# Redesigning a nanobody against regulator of ribonuclease activity B

The target is regulator of ribonuclease activity B, from Gammaproteobacteria.

Target sequence: MTWPNDADGDVMRRLQNAGFDFSKKYKVDFNIDFDHWPLDKSEVQRILSLYPTAEFINPDEEDRKNGITTGYVLLVFNSEVSYEYVIATQKSLSQEMSVIGGVCESWGVMHG

Starting nanobody, numbered sequentially along the chain: DVQLVESGGGLVHPGGSLRLSCAASGRTYILRNMGWFRQAPGKDREFVAAIRRRGRWTYYADSVQGRFTISRDNDKNSVYLQMNSLKPEDTAVYYCAAEPRRSFYYFELSADYWGRGTQVTVSS

Folding the sequences together gives this model.
């Protein structure tokens, strides 16, 4: 398979070289960062209405000591991994969350 | 930088239990995902379990699902693997592994920090 010469295309090439099985479904993590934290009740409710299983991850004491004062929202989807899927999902999540200051620029898979 | 030290390995009979511990030291703040891999003699290293720094999600290889439980204590910078109903095929050196912060991750290949391993032997 061939992918664009960009950061996510580079990831797909690394996965291919490592023998990743693109035909399987995985728990695919998407992390949404916000320009403010905590989220207020209406923001939380907005996210839960779209994604009922969303997990809201607060910074801990060690994070705060190191200048990390915002949390993030974790979404986990069961899906095949493809360039098109991760690009579309990050873009869709970023568009949906932009109205409340959110952006999705991080994703991953724990194991294959 | 970051150092990982495993403990809790040993010899146990089939059906028995062991609890592995992995203590992280150094710049532990940079770690995101942590987990366990294992390697039996003559075989490739394989994924066992992983856990995020925070949140409720845990991840297991199919071969250990339901028997092993991973947990994490961030105050002690430690991760644990409770291994129940052990089988001879669980015999291996178990390695603690950790991944630094990344915008993309695939823990099986992106774990940069590794312990020296602890031997687990399941034998009659």
């Amino acid at each position: 398979m061939t992918w664009p010469n960009d950061a996510d295309g580079d990831v797909m090439r690394r996965l291919q070289n490592a023998g990743f099985d693109f035909s399987k479904k995985y728990k695919v993590d998407f992390n949404i960062d916000f320009d403010h934290w905590p989220l207020d009740k209406s923001e939380v409710q907005r996210i839960l209405s779209l994604y009922p299983t969303a997990e809201f991850i607060n910074p801990d004491e060690e994070d705060r000591k190191n200048g990390i004062t915002t949390g993030y929202v974790l979404l986990v989807f069961n899906s095949e991994v493809s360039y098109e899927y991760v690009i579309a999902t990050q873009k869709s999540l970023s568009q949906e969350m932009s109205v409340i200051g959110g952006v999705c620029e991080s994703w991953g898979v724990m194991h294959g | 930088d970051v150092q990982l030290v495993e403990s809790g390995g040993g010899l146990v009979h089939p059906g028995g239990s062991l609890r592995l511990s992995c203590a992280a030291s150094g710049r532990t703040y940079i770690l995101r995902n942590m987990g366990w891999f294992r390697q039996a003699p003559g075989k490739d290293r394989e994924f066992v379990a992983a856990i995020r720094r925070r949140g409720r999600w845990t991840y297991y290889a199919d071969s250990v699902q339901g028997r092993f439980t991973i947990s994490r204590d961030n105050d002690k910078n430690s991760v644990y693997l409770q291994m129940n109903s052990l089988k001879p095929e669980d015999t291996a050196v178990y390695y603690c592994a950790a991944e630094p912060r990344r915008s993309f991750y695939y823990f099986e290949l992106s774990a940069d920090y590794w312990g020296r391993g602890t031997q687990v032997t399941v034998s009659s």

All structures and binding outcomes here are computed predictions, not measurements.

Trial 1. Arg52→Ile changes a CDR2 residue of the binder that forms a salt bridge with target Asp29, hydrogen-bonds to Asn31 and Tyr72, and rests against Leu74. Due to this change, the predicted interaction is undermined, and the starting design remains the parent. The variant cannot be placed reliably on the target. Isoleucine has no charge or side-chain hydrogen-bond donor, so on its own it probably leaves this polar patch unsatisfied.

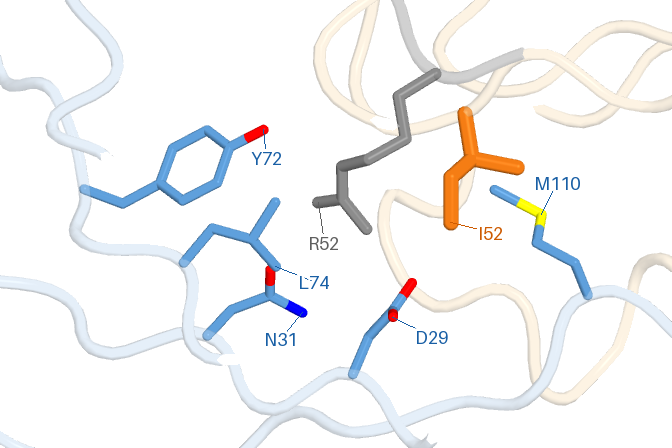
Arg52→Ile laid onto the parent's pose, with the old side chain gray, the new one orange, and target Asp29, Asn31, Tyr72 and Leu74 blue. The close-ups each come from a single predicted structure, whose polar contacts are dashed; only those that persist from model to model count as bonds in the text.

Trial 2. Gly55→Ser adds a small side chain where CDR2 only grazes target Glu55 and Ile57. The variant shows far better predicted binding and becomes the parent. The serine hydrogen-bonds to target Glu55, plausibly securing the loop. Other contacts shift and may contribute: binder Arg32, Tyr105 and Glu108 gain hydrogen bonds, while Tyr59 loses its bond to target Asp29.

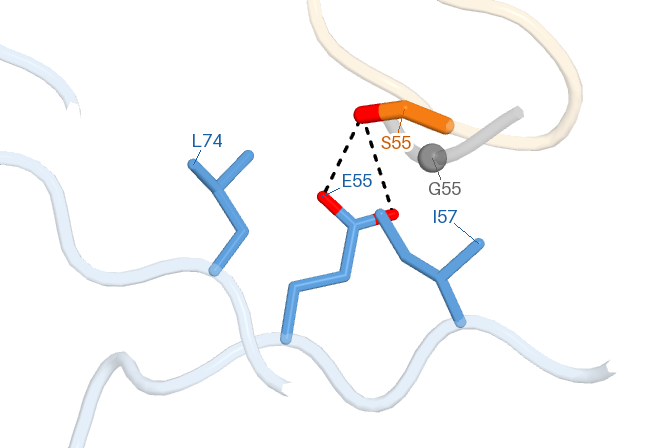
Gly55→Ser beside target Glu55, Ile57 and Leu74.

Trial 3. Ser110→Asp puts a negative charge at a CDR3 position with no steady target contact. Should it be adopted, the target is expected to be held far more weakly, so the parent stays. The aspartate forms a salt bridge with target Arg14, while binder Trp57 loses contact with target Lys27. These contacts do not readily explain so large a drop.

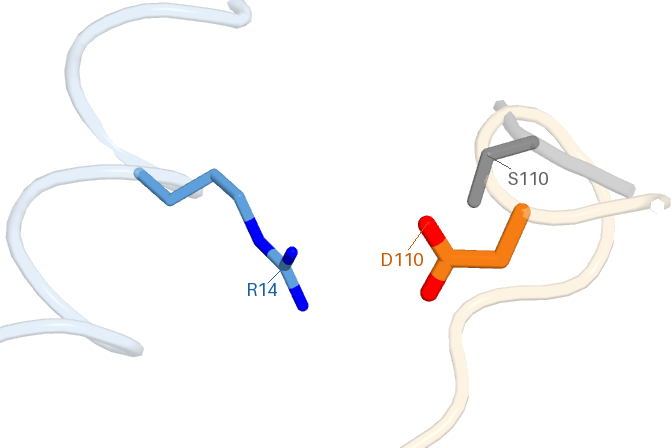
Ser110→Asp with target Arg14.

Trial 4. Ser55→Tyr replaces the serine that hydrogen-bonds to target Glu55 with a hydroxyl-bearing aromatic ring. The binder with Tyr55 is predicted to underperform the parent by a wide margin, and serine is kept. No dependable pose emerges. The ring may be too bulky for this spot, and it would carry its hydroxyl much farther from the backbone.

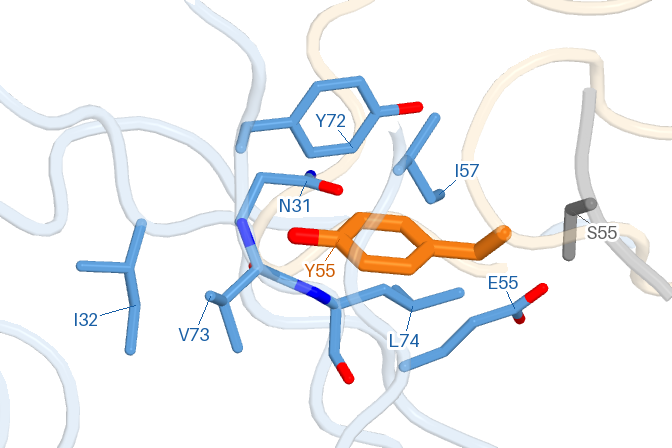
Ser55→Tyr laid onto the parent's pose, near target Asn31, Glu55, Ile57, Tyr72 and Leu74.

Trial 5. Trp57→Thr changes a CDR2 residue that lies against target Lys27, Leu74 and Val76 and hydrogen-bonds to Glu55. Due to this change, the modelled interaction is severely undermined, and tryptophan stays. The variant's placement is uncertain, but threonine is probably too small to cover the nonpolar surface that the indole ring spans.

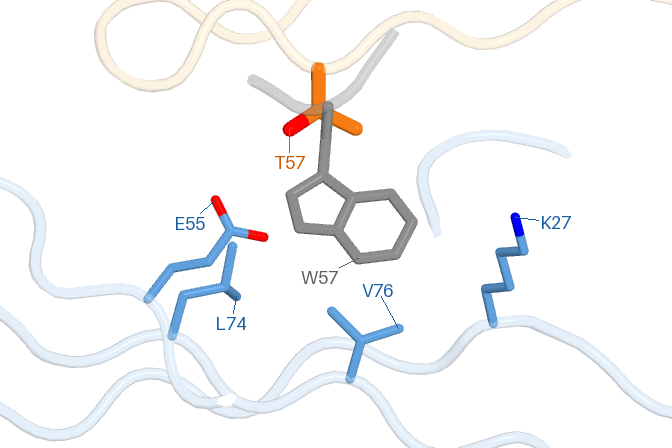
Trp57→Thr with target Lys27, Glu55, Leu74 and Val76.

Trial 6. Arg52→Ile/Ser103→Lys/Phe104→Arg alters both CDR2 and CDR3. In the parent, Arg52 engages target Asp29, Asn31, Tyr72 and Leu74, Ser103 pairs its backbone with that of target Trp107, and Phe104 touches target Val11, Leu15 and Trp107. The variant shows far better predicted binding and becomes the parent. Ile52 rests on target Met110, and Lys103 keeps the backbone pairing while forming a salt bridge with target Glu105. Arg104 lies along target Ala7, Val11 and Trp107, forms a salt bridge with Asp8 and hydrogen-bonds to the backbone of Glu105. Meanwhile, binder Arg32 takes over the bonds to target Asn31 and Tyr72, which may explain why Ile52 is tolerated here, unlike in trial 1. The new positive charges seem to suit this acidic surface, though the trial cannot assign credit to any one change.

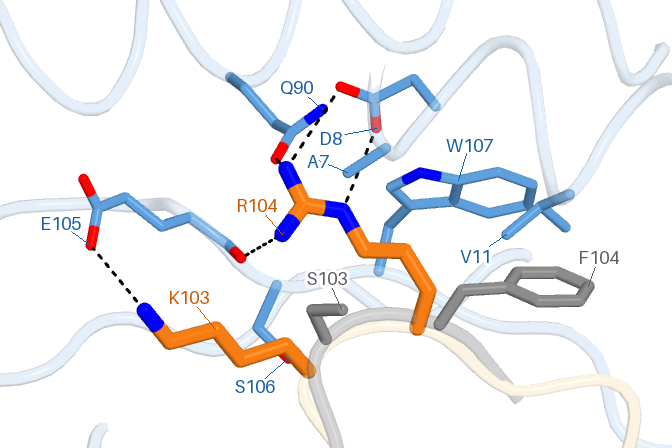
Ser103→Lys/Phe104→Arg among target Ala7, Asp8, Val11, Glu105, Ser106 and Trp107.

Trial 7. Arg32→Met changes the CDR1 residue now hydrogen-bonded to target Asn31 and Tyr72. Should it be adopted, the predicted hold on the target will be far weaker, so arginine is retained. The model gives no trustworthy pose. Methionine is long and flexible but cannot donate these bonds, and with Arg52 already gone, the polar patch probably lacks a substitute partner.

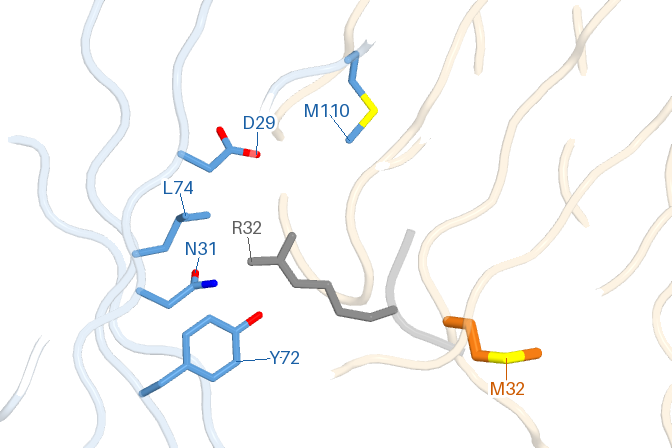
Arg32→Met with target Asp29, Asn31, Tyr72, Leu74 and Met110.

Trial 8. Tyr29→Gly/Arg32→Leu/Arg53→Ser spans CDR1 and CDR2. Tyr29 leans on target Glu62, Asn66 and Ile68, Arg32 bonds to target Asn31 and Tyr72, and Arg53 forms salt bridges with target Asp60 and Asp63. The binder with these changes falls far short of the parent in predicted binding and is dropped. Its position on the target is unresolved. Lost aromatic packing, hydrogen bonds and charge pairing could each play a part.

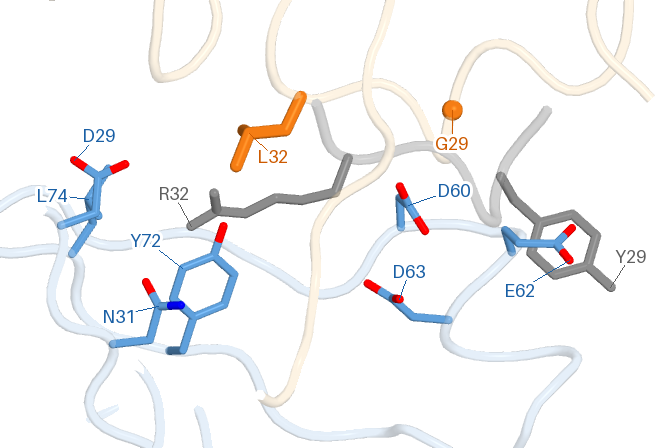
Tyr29→Gly/Arg32→Leu near target Asn31, Asp60, Glu62, Asp63 and Tyr72.

Trial 9. Ser55→Trp puts an indole ring in place of the hydroxyl bonded to target Glu55. Due to this change, the computed interaction is greatly weakened, and serine stays. There is no reliable pose to inspect. Together with the tyrosine result, this suggests that the position has little room for a large ring.

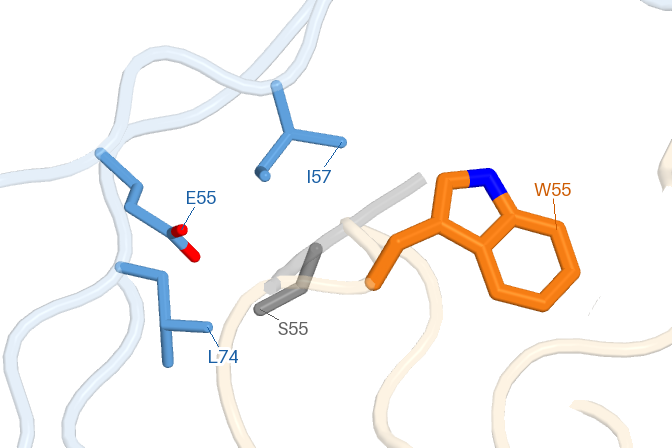
Ser55→Trp laid onto the parent's pose, beside target Glu55, Ile57 and Leu74.

Trial 10. Lys103→Ser reverts a residue that forms a salt bridge with target Glu105 and bonds through its backbone to Ser106 and Trp107. The variant shows essentially unchanged predicted binding, and the parent keeps lysine. Serine preserves the backbone bonds without the salt bridge. That bridge therefore seems dispensable, which points to the other changes as the source of the gain in trial 6.

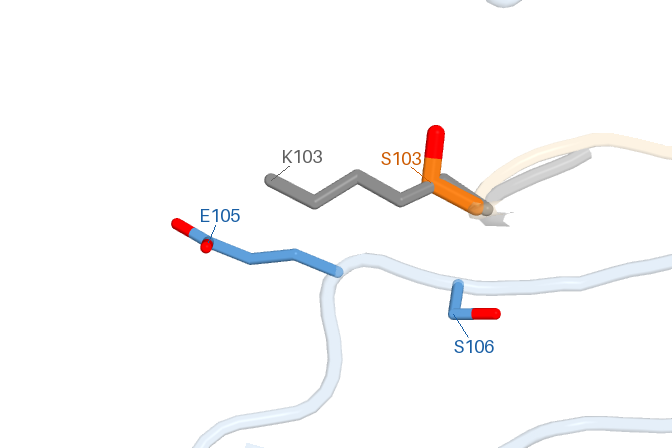
Lys103→Ser beside target Glu105 and Ser106.

Trial 11. Tyr106→Val changes a CDR3 residue that touches target Leu15, Phe20, Val109 and His111. With this change adopted, the target is predicted to be held more tightly, and the variant becomes the parent. Valine keeps the contacts with target Leu15 and Val109. Nearby, binder Tyr105 gains a hydrogen bond to target Asn31, and binder Arg104 settles against target Asp8 while losing its bond to the Glu105 backbone. A compact, β-branched residue may suit this extended stretch of CDR3 and let its neighbours fit better.

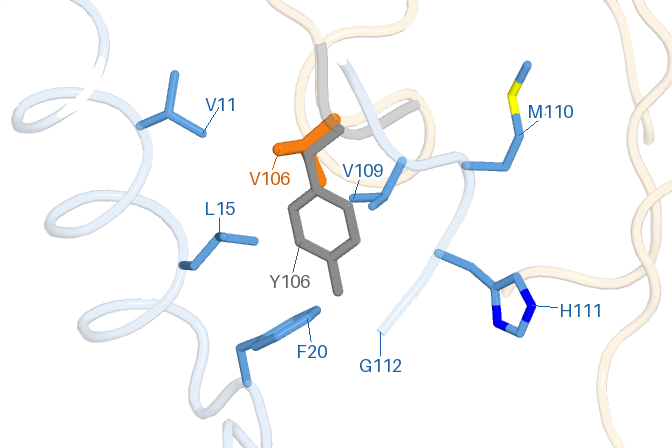
Tyr106→Val among target Val11, Leu15, Phe20, Val109 and His111.

Trial 12. Ser55→Val/Glu108→Leu/Leu109→Thr alters CDR2 and CDR3. Ser55 bonds to target Glu55, and Leu109 rests on target Arg14 and Ala18. Glu108 pairs its backbone with that of target Met110, touches His111 and bonds to the backbone of Gly112. The binder with these changes is predicted to underperform the parent and is set aside. Val55 touches target Ile57 and Leu74, Leu108 retains only the His111 contact, and Thr109 has no steady partner. Binder Arg32 also loses a salt bridge that it makes with target Asp29 in the parent, and Ile52 loses its packing. The new nonpolar contacts probably fail to make up for these losses.

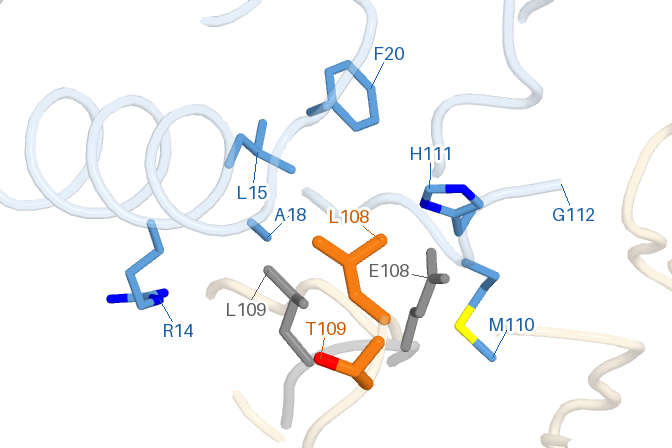
Glu108→Leu/Leu109→Thr with target Arg14, Ala18, Met110, His111 and Gly112.

Trial 13. Arg32→Tyr/Arg56→Asp/Val106→His involves all three loops. Arg32 engages target Asp29, Asn31 and Tyr72, Arg56 holds target Glu55 by a salt bridge and a backbone hydrogen bond, and Val106 touches target Leu15 and Val109. Due to these changes, the predicted interaction is severely undermined, and the parent stands. No clear binding pose is found. Plausible causes include the loss of Arg32, repulsion between Asp56 and target Glu55, and a polar histidine on a hydrophobic patch.

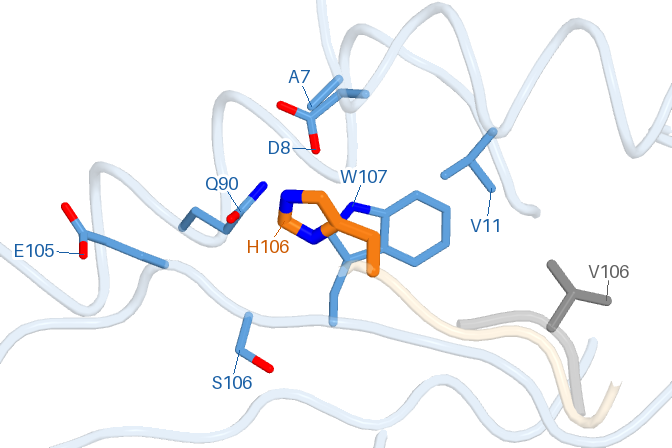
Val106→His laid onto the parent's pose, with target Ala7, Asp8, Val11 and Trp107 among the residues drawn.

Trial 14. Lys103→Ser is tried again, now alongside Val106, with the lysine still bridging to target Glu105 and its backbone bonded to Ser106 and Trp107. The variant shows about the same predicted binding, so lysine remains. The backbone bonds survive. Binder Arg104 gains hydrogen bonds to target Gln90 and the Glu105 backbone but loses its packing against Asp8, and binder Tyr105 loses its bond to target Asn31. These shifts may roughly cancel.

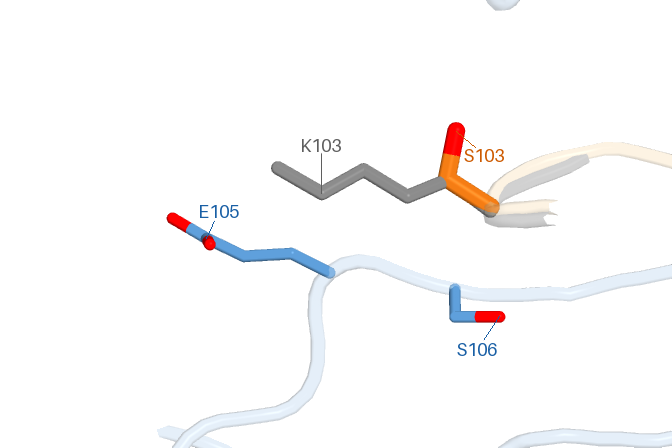
Lys103→Ser with target Glu105 and Ser106.

Trial 15. Leu109→Thr, this time alone, changes the CDR3 residue resting on target Arg14 and Ala18. Should it be adopted, the target is expected to be held about equally tightly, and the parent keeps leucine. Threonine only brushes those residues, while binder Arg104 gains a bond to target Gln90. The leucine's packing appears to matter little, so the loss in trial 12 more likely involves position 55, position 108 or both.

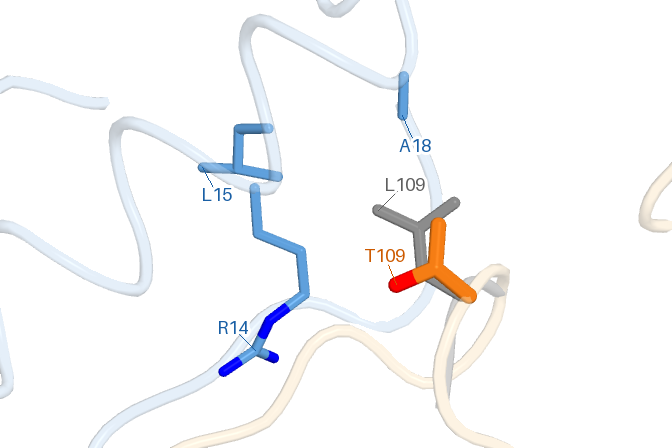
Leu109→Thr beside target Arg14, Leu15 and Ala18.

Trial 16. Lys103→Tyr puts an aromatic ring in place of the lysine paired with target Glu105. The binder with Tyr103 roughly matches the parent in predicted binding and is not carried forward. The salt bridge goes, but the backbone bonds to target Ser106 and Trp107 persist, and the backbone of binder Arg102 gains a bond to Ser106. With lysine, serine and tyrosine faring alike, this position probably contributes mainly through its backbone.

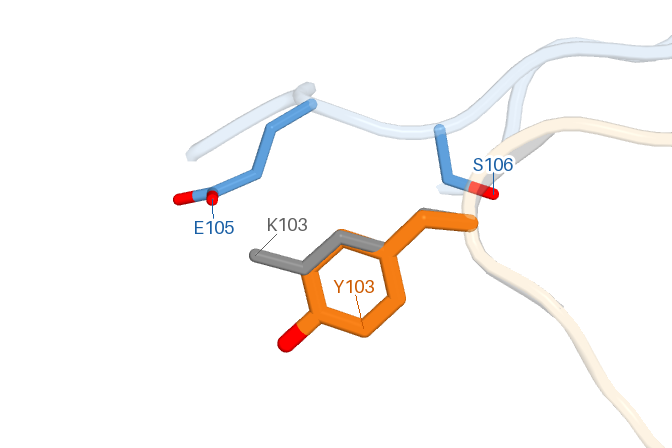
Lys103→Tyr beside target Glu105 and Ser106.

Trial 17. Thr58→Gln changes a CDR2 residue whose backbone hydrogen-bonds to target Lys27. The change leaves the predicted interaction essentially undisturbed, and threonine stays. Glutamine makes the same backbone bond, which likely explains the tolerance. Binder Arg32 loses its salt bridge to target Asp29 at no evident cost, hinting that its bonds to Asn31 and Tyr72 matter more.

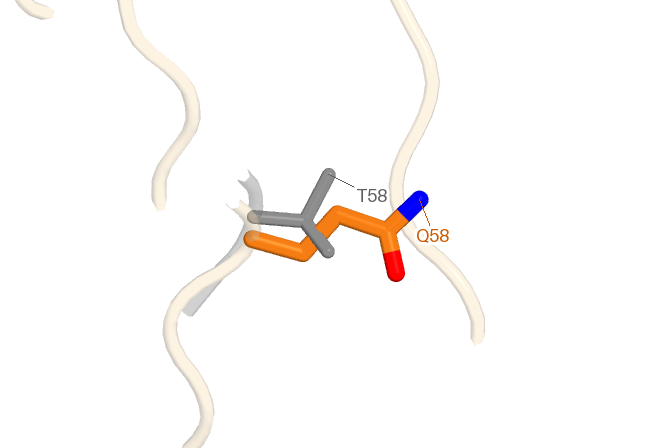
Thr58→Gln, with no target residue close enough to be drawn.

Trial 18. Arg32→Ser/Ser55→Asn/Arg56→His changes the arginine that engages target Asp29, Asn31 and Tyr72, along with the neighbouring CDR2 residues that hold target Glu55. The variant shows far poorer predicted binding, and the parent is kept. The complex cannot be modelled with confidence. Serine is probably too short to reach the polar patch, and a mostly neutral histidine is a poor substitute in a salt bridge, but the separate effects, including that of Asn55, are unknown.

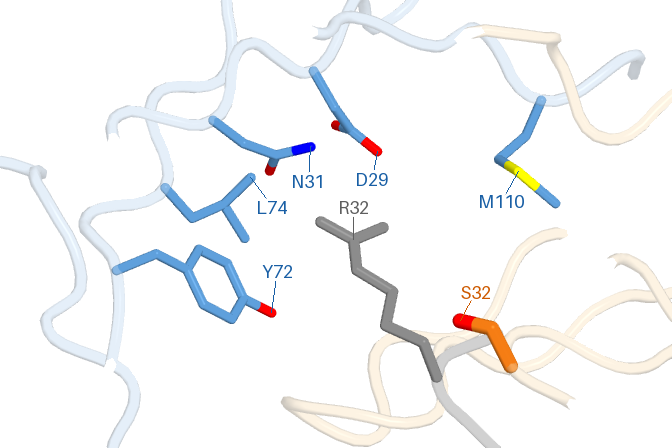
Arg32→Ser with target Asp29, Asn31, Tyr72, Leu74 and Met110.

The best design overall is the one from trial 11, carrying Arg52→Ile/Gly55→Ser/Ser103→Lys/Phe104→Arg/Tyr106→Val. It is predicted to bind far better than the starting nanobody, and its interface is modelled with confidence.

Final sequence: DVQLVESGGGLVHPGGSLRLSCAASGRTYILRNMGWFRQAPGKDREFVAAIIRRSRWTYYADSVQGRFTISRDNDKNSVYLQMNSLKPEDTAVYYCAAEPRRKRYVFELSADYWGRGTQVTVSS

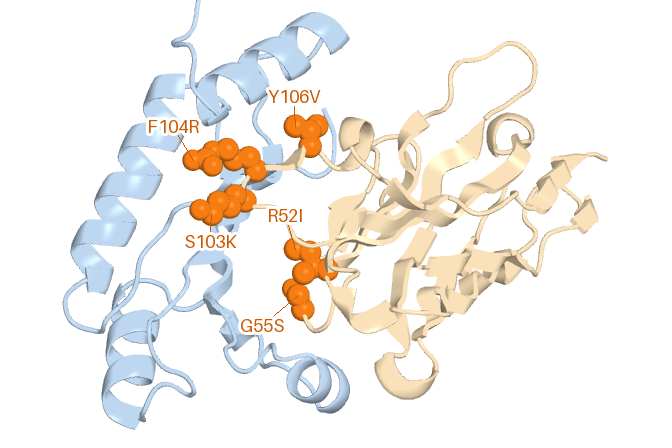
The whole final complex, with the target pale blue, the binder pale orange, and the side chains that differ from the start as orange spheres.

For this target, the predictions favor a binder that meets its acidic and polar patches with well-placed hydrogen-bond donors and positive charges. Once position 52 is isoleucine, they favor Arg32 against target Asn31 and Tyr72, since every variant that replaces it fares far worse. In CDR2, they favor a small hydroxyl at position 55 for target Glu55, and the broad ring of Trp57 over target Lys27 and Val76. Binder Arg53 and Arg56 also pair with target carboxylates, although they are only ever changed alongside other residues.

In CDR3, the predictions favor backbone pairing along target residues 107 to 110, with a compact hydrophobic valine at binder position 106 against target Leu15 and Val109. The best design also places Arg104 against target Asp8, and Ile52 and Phe107 against target Met110, though their individual contributions there are not isolated. Binder positions 58, 103 and 109 tolerate the single substitutions tried.

The predictions disfavor large rings at binder position 55, threonine at 57, aspartate at 110, and any change that leaves target Asn31 and Tyr72 without an arginine partner. An extra salt bridge alone is no assurance of better predicted binding.